# Reshaping a nanobody interface on ribosomal protein S30

The starting design is a 112-residue nanobody (VHH) set against 30S ribosomal protein S30 from Colwellia sp. MT41. All structures and binding changes here are computed, not measured.

Target sequence: MKIKISGHHVEITEGIKQSIENKFAKISKHYPSIMTLNSTITVEPHIQKLEVTTLYEGEKVTVNASDKQLYVAIAKVAKKLQVALARRKGVLSAKFNNKFVVQQTDLSQLS

Starting nanobody: EVQLVESGGGLVQAGGSLRLSCVASGISVSSFAWAWYRQPPGNERDWVATITSKKLWYADSVKGRFTVSRDNAKNTLYLQMNSLEPEDTATYYCWDMFRNIWGQGTLVTVSS

Here is the predicted structure of the unmutated complex.
Amino acid sequence: MKIKISGHHVEITEGIKQSIENKFAKISKHYPSIMTLNSTITVEPHIQKLEVTTLYEGEKVTVNASDKQLYVAIAKVAKKLQVALARRKGVLSAKFNNKFVVQQTDLSQLS
Amino acid sequence: EVQLVESGGGLVQAGGSLRLSCVASGISVSSFAWAWYRQPPGNERDWVATITSKKLWYADSVKGRFTVSRDNAKNTLYLQMNSLEPEDTATYYCWDMFRNIWGQGTLVTVSS
Repeated sequence: MKIKISGHHVEITEGIKQSIENKFAKISKHYPSIMTLNSTITVEPHIQKLEVTTLYEGEKVTVNASDKQLYVAIAKVAKKLQVALARRKGVLSAKFNNKFVVQQTDLSQLS
Repeated sequence: EVQLVESGGGLVQAGGSLRLSCVASGISVSSFAWAWYRQPPGNERDWVATITSKKLWYADSVKGRFTVSRDNAKNTLYLQMNSLEPEDTATYYCWDMFRNIWGQGTLVTVSS
């Protein structure tokens, strides 16, 4: 998984890149079909904003978070992304389970 | 392992100047963004200034009087305070905006 990082009002250092990569390592492991994450960091005097966009199973997923410190904003975004990806995965599983329920209902009607 | 140590505080007459230093160890002052905050006696911490590689911001109450800077070779963040007023009396903290690391603070007292 490749992580592209851009910054507004700040240059992206290797330390920032490594912190983002470390926080997203679980997502890379559990969602290997994700090829690229696009990350944007915006610094304001009191608040750090992070937005991450990716493509998962044909759907564009965008999450964002803010905090007084970047390290927490990264953790919040990583958690929000994991929740959003898990929800998309659950929708696919629910469609499979709905096919089973429909088939079972049809069998009950025939019996 | 990561430490921030402020120094340079003290007693000064109104209209005077002080330069505060924040020496970092275990982390670079160029790593992301850094701030100075101050805590007046009996009050909450107030934002003073923020510095990144590209931008400087100051609270309205200190614009034109305070200047923040960095010395990457000494791994030190500075706050130059000029034209000090009694309301600038506070404990001053440097803050690492990346990892939420605060120094212990340095007391500045401005007498009238």

Residues are numbered sequentially along each chain, not by an antibody scheme.

In CDR1, F32 sits in a largely hydrophobic patch that includes target V10, I16, V43 and L70. CDR2 lies along the target loop from H9 to E11 and reaches P45, which framework W47 also touches. CDR3 meets the target from K68 to Y71, where a loop enters a helix.

## 1. W57I

Binder W57, in CDR2, rests against target H9, V43 and P45. Predicted binding after W57I is far worse than that of the starting design, which remains the current lead. The variant cannot be placed reliably, so its contacts are unknown. Isoleucine may be too small to replace the broad indole ring.

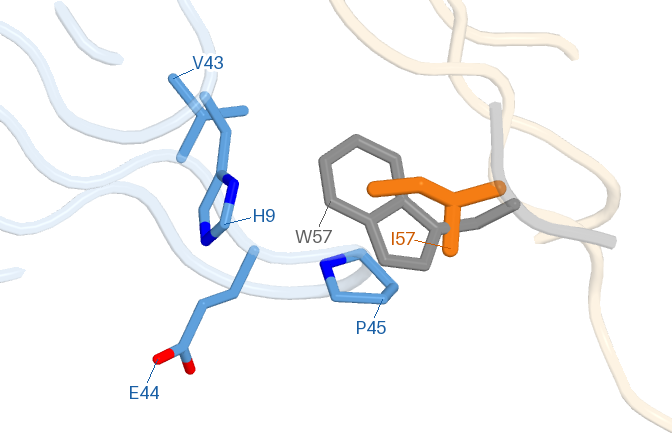
W57I beside target H9, V43, E44 and P45, with the old side chain gray, the new one orange and target residues blue. Each close-up shows one of several predicted models, with close polar atoms joined by dashes; only those that persist from model to model count as bonds in the text.

## 2. F98R

Binder F98, in CDR3, touches target S19 and L70 and forms a backbone hydrogen bond with Y71. The F98R change seems to hurt predicted binding severely. No dependable pose emerges, but a charged group is probably unwelcome beside target L70.

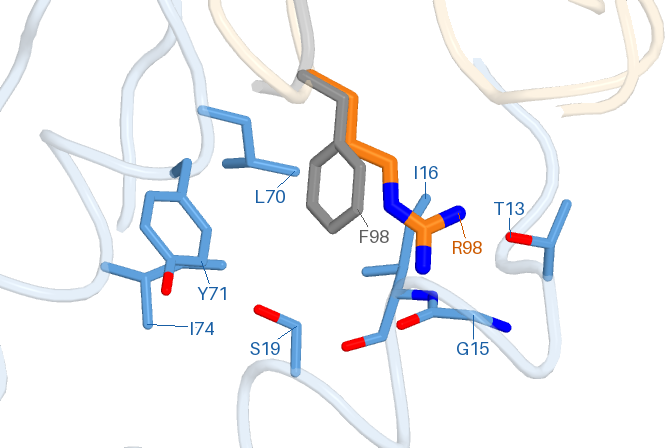
F98R laid onto the earlier design's pose, near target I16, S19, L70 and Y71.

## 3. W57Y

W57Y puts a smaller aromatic where the binder's tryptophan meets target H9, V43 and P45. With it in place, the nanobody is expected to bind worse. Tyrosine keeps P45 and hydrogen-bonds to H9 but loses V43, while binder T50 stops packing against P45. The new bond apparently cannot repay the lost packing.

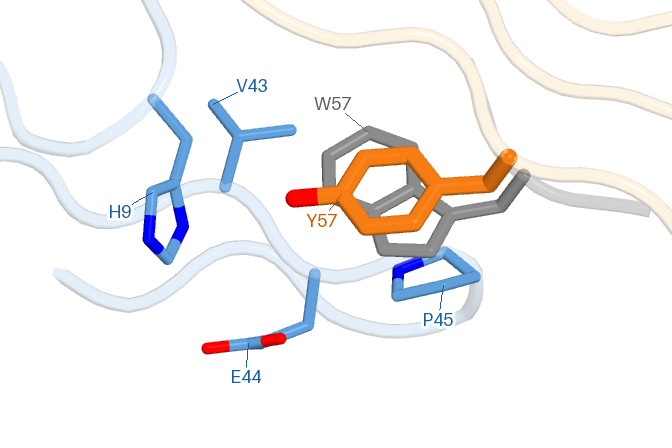
W57Y with target H9, V43, E44 and P45.

## 4. W57L

Consider W57L, which replaces the same ring over target H9, V43 and P45 with leucine. Relative to the current lead, predicted affinity is sharply lowered. As with isoleucine, the binding geometry is uncertain. Hydrophobicity alone seems insufficient here.

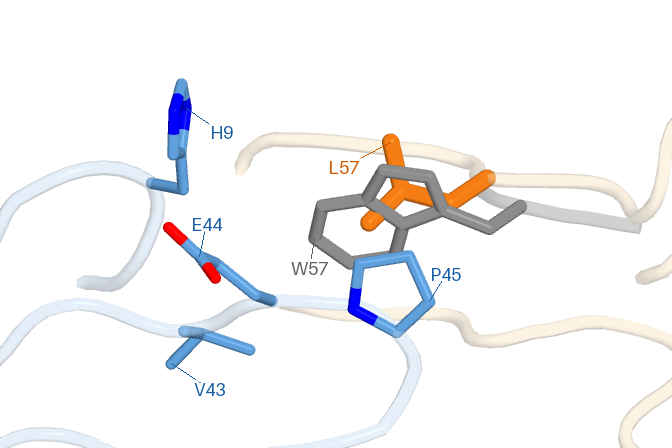
W57L near target H9, V43, E44 and P45.

## 5. M97A

M97A shortens a CDR3 residue whose contact is a backbone hydrogen bond with target L70. The model reports improved binding, and this design becomes the current lead. A97 keeps that bond and nestles against target Q48. Binder F98 gains a backbone bond to L70 and R99 now meets Y71, although N100 loses its bond to Q69. Removing bulk may let the loop settle more snugly.

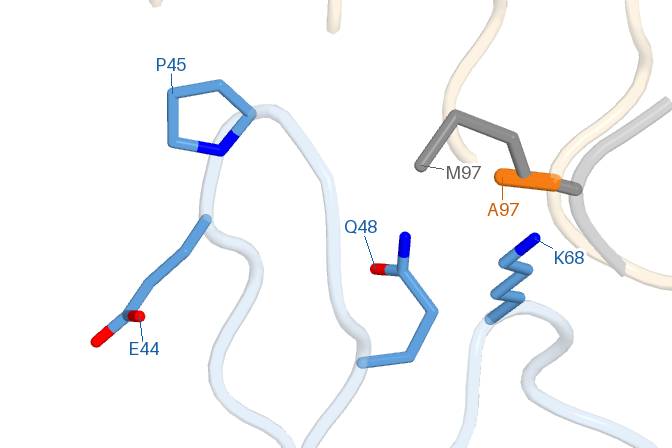
M97A with target E44, P45, Q48 and K68.

## 6. R99L

Binder R99, in CDR3, now lies against target Y71. Predicted binding after R99L is worse than that of the current lead. Leucine only grazes target Q69 and Y71, and binder F98 loses its backbone bond to L70. Arginine's long chain and flat, charged tip may suit the tyrosine ring better.

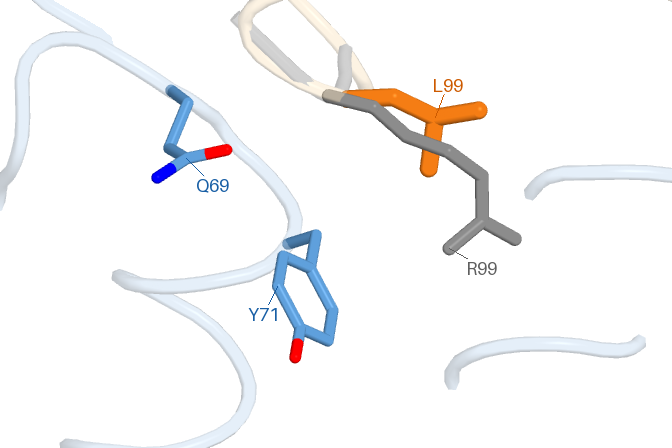
R99L beside target Q69 and Y71.

## 7. F98M

In the current lead, binder F98 contacts target G15, S19 and L70, with backbone bonds to L70 and Y71. The F98M change seems to hurt modelled binding. Methionine leans on target I16 and Y71 instead and keeps only the bond to Y71. A rigid ring may position this backbone better than a flexible chain.

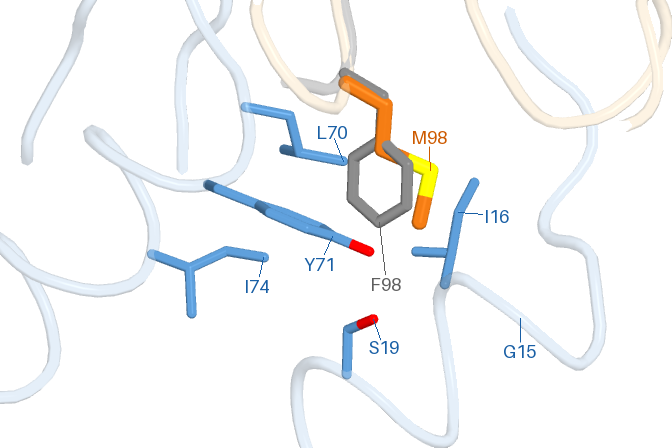
F98M among target G15, I16, S19, L70 and Y71.

## 8. F32Y

F32Y adds a hydroxyl to the CDR1 ring surrounded by target V10, I16, I41, V43, Q48 and L70. With it in place, the nanobody is expected to bind about the same, and the current lead keeps F32. Tyrosine preserves the packing and hydrogen-bonds to Q48. That bond may merely offset the cost of taking the hydroxyl out of water.

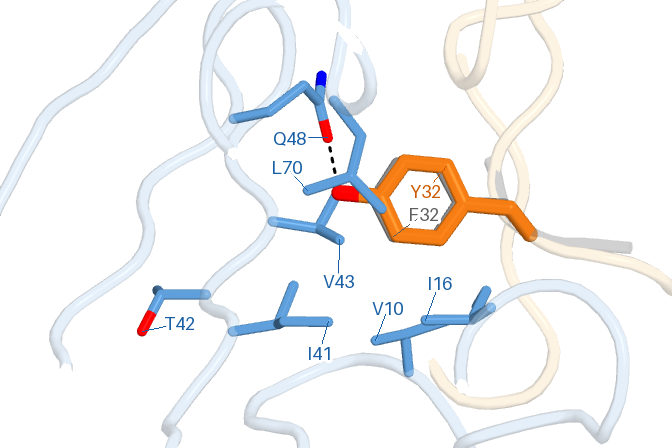
F32Y among target V10, I16, I41, V43, Q48 and L70.

## 9. W95D

Consider W95D, at a CDR3 position that rests against target K68. Relative to the current lead, computed affinity is lowered. Aspartate could in principle pair with lysine, but here it makes no lasting target contact. It is probably too short to reach where tryptophan does.

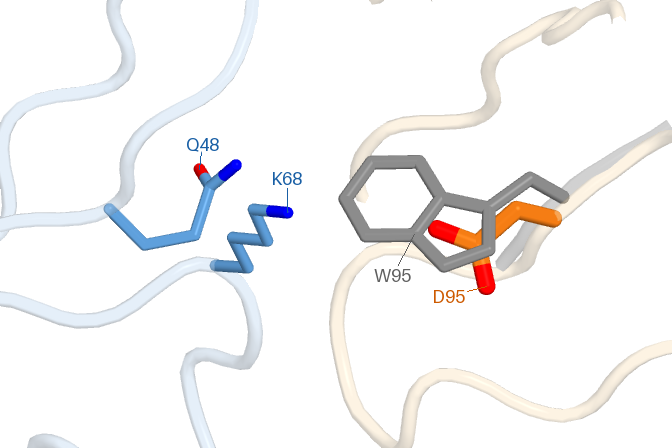
W95D near target Q48 and K68.

## 10. S31N

S31N alters a CDR1 residue whose backbone hydrogen-bonds to target T13. The prediction is improved binding, so S31N joins M97A in the current lead. Asparagine keeps the backbone bond and adds a side-chain bond to T13, the likely source of the gain.

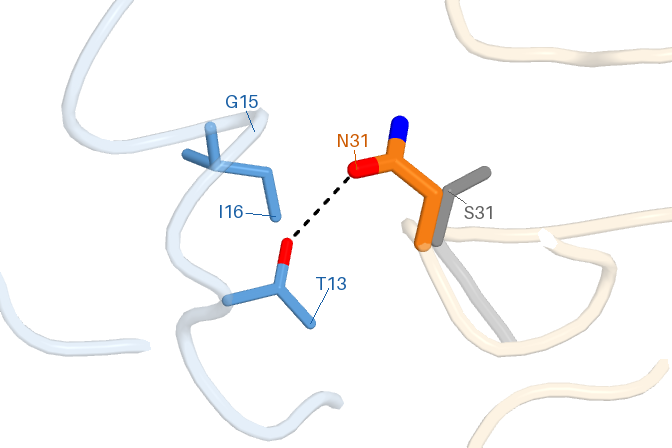
S31N with target T13, G15 and I16.

## 11. N31E

Binder N31 holds target T13 through both backbone and side chain. Predicted binding after N31E is worse than that of the current lead. Glutamate touches T13 and hydrogen-bonds to it and to the backbone of target G15, but its own backbone bond to T13 is gone. That loss, or the cost of partly burying a charge, may outweigh the additions.

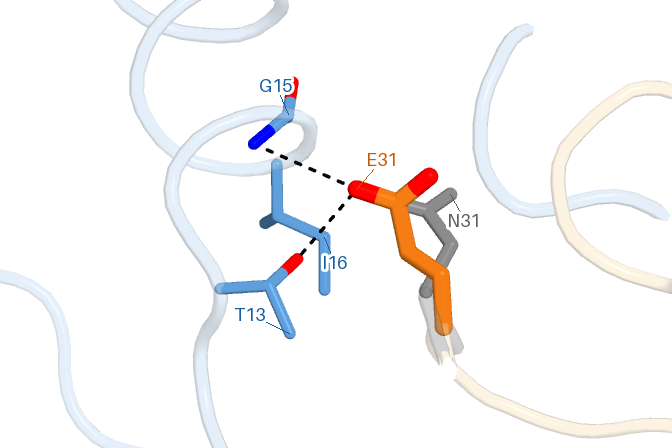
N31E with target T13, G15 and I16.

## 12. W57F

Binder W57 still spans target H9, V43 and P45. The W57F change seems to hurt predicted binding. Like tyrosine, phenylalanine reaches H9 and P45 but not V43, and binder T50 loses its packing on P45. Both rings fare less badly than isoleucine or leucine, suggesting that flatness and size each matter.

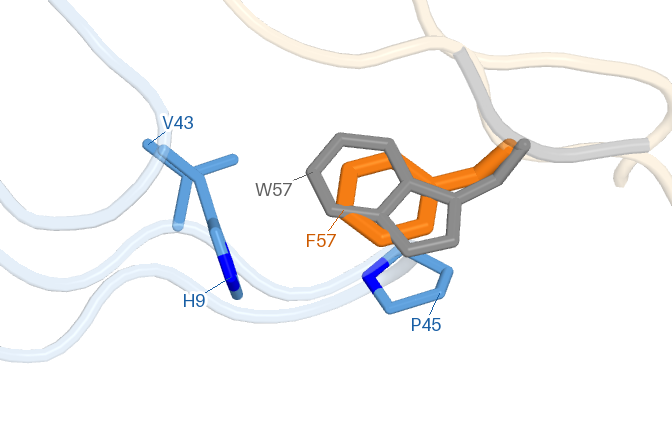
W57F beside target H9, V43 and P45.

## 13. R99T

R99T puts a short, branched residue where the binder's arginine meets target Y71. With it in place, the nanobody is expected to bind far worse. Threonine leaves Y71 and only brushes Q69. Binder F98 loses its backbone bond to L70, and a new bond from binder N100 to Q69 apparently cannot compensate. Threonine probably lacks the necessary reach.

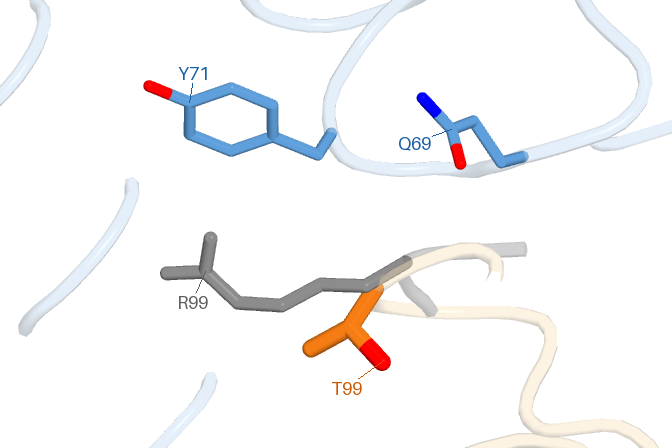
R99T beside target Q69 and Y71.

## 14. R99L

Consider R99L again, replacing the arginine against target Y71 in a binder that now carries S31N. Relative to the current lead, predicted affinity is greatly lowered. This time leucine keeps the Y71 contact, so the contacts do not explain the drop. An attraction between arginine's charge and the aromatic ring would fit all the results at this position, but remains conjecture.

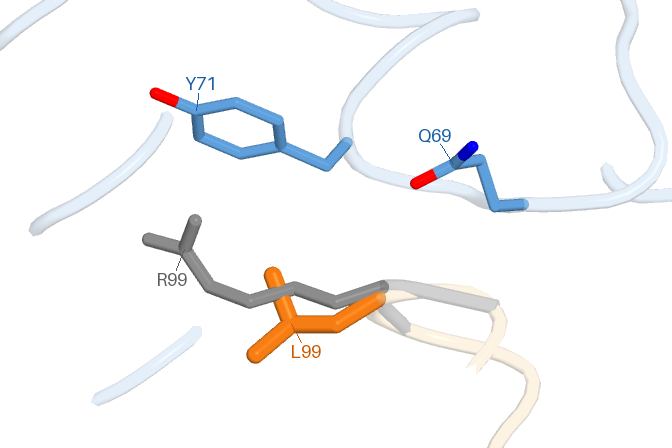
R99L with target Q69 and Y71.

## 15. F32R

F32R brings a charge to the binder position enclosed by target V10, I16, I41, V43, Q48 and L70. The model reports severely impaired binding. It finds no trustworthy arrangement of the complex, plausibly because burying arginine among mostly nonpolar side chains is costly.

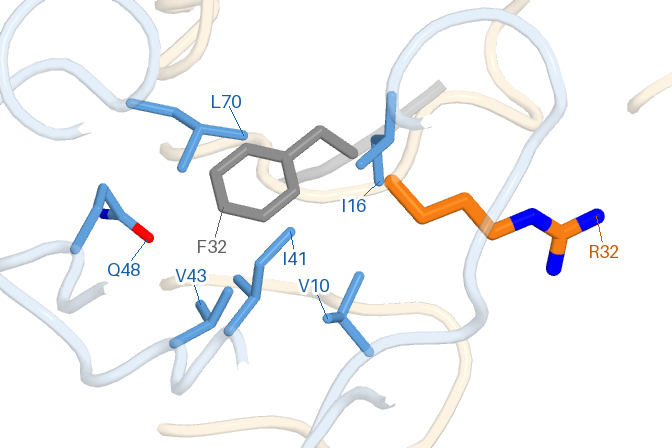
F32R among target V10, I16, I41, V43, Q48 and L70.

## 16. T50F

Binder T50, in CDR2, touches target P45 and hydrogen-bonds to its backbone. Predicted binding after T50F is better than that of the current lead, and the substitution is kept. Phenylalanine gives up the bond but spreads across target V43, E44 and P45. This broader packing seems to outweigh the losses, which include binder F32's contact with I41 and W57's with V43.

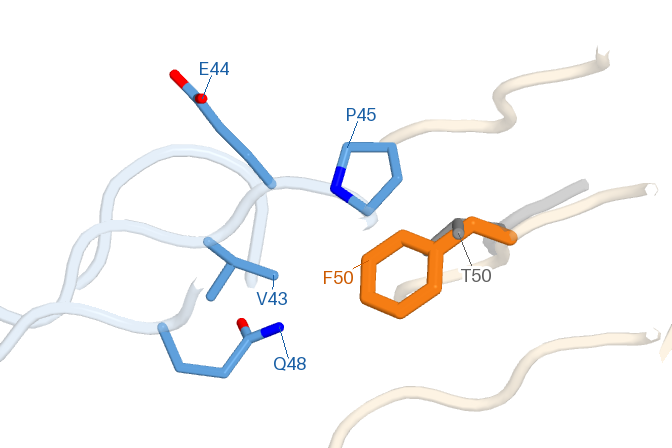
T50F with target V43, E44, P45 and Q48.

## The final design

The best design carries S31N/T50F/M97A. It is predicted to bind far better than the starting nanobody, and its interface is modelled with confidence.

Final sequence: EVQLVESGGGLVQAGGSLRLSCVASGISVSNFAWAWYRQPPGNERDWVAFITSKKLWYADSVKGRFTVSRDNAKNTLYLQMNSLEPEDTATYYCWDAFRNIWGQGTLVTVSS

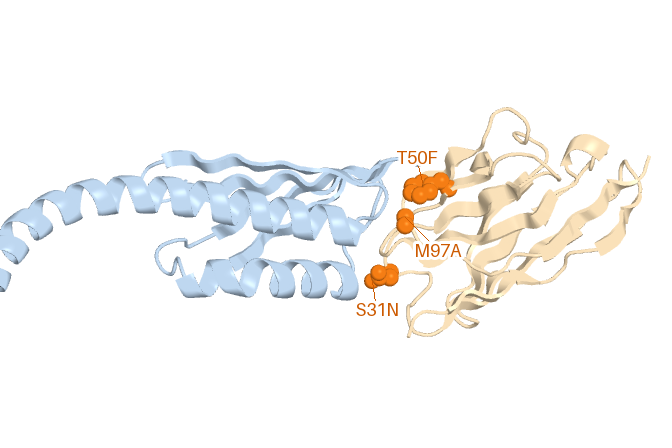
The final complex, with the target pale blue, the binder pale orange and the S31N/T50F/M97A side chains as orange spheres.

## What this target wants

The predictions favor an interface carried by aromatic binder residues: phenylalanine or tyrosine at 32 in the hydrophobic patch, F50 across target V43 to P45, W57 over H9 and P45, W95 against K68, and F98 beside S19, L70 and Y71.

Around these rings, they favor asparagine at binder position 31 to hydrogen-bond with target T13, and arginine at 99 against Y71. A small alanine at 97 seems to help CDR3 pair with the target backbone.

They disfavor arginine at binder positions 32 and 98, glutamate at 31, aspartate at 95, methionine at 98, leucine or threonine at 99, and smaller side chains at 57, especially nonaromatic ones. A new hydrogen bond is no guarantee of better predicted binding, so weigh it against the packing and backbone bonds it displaces.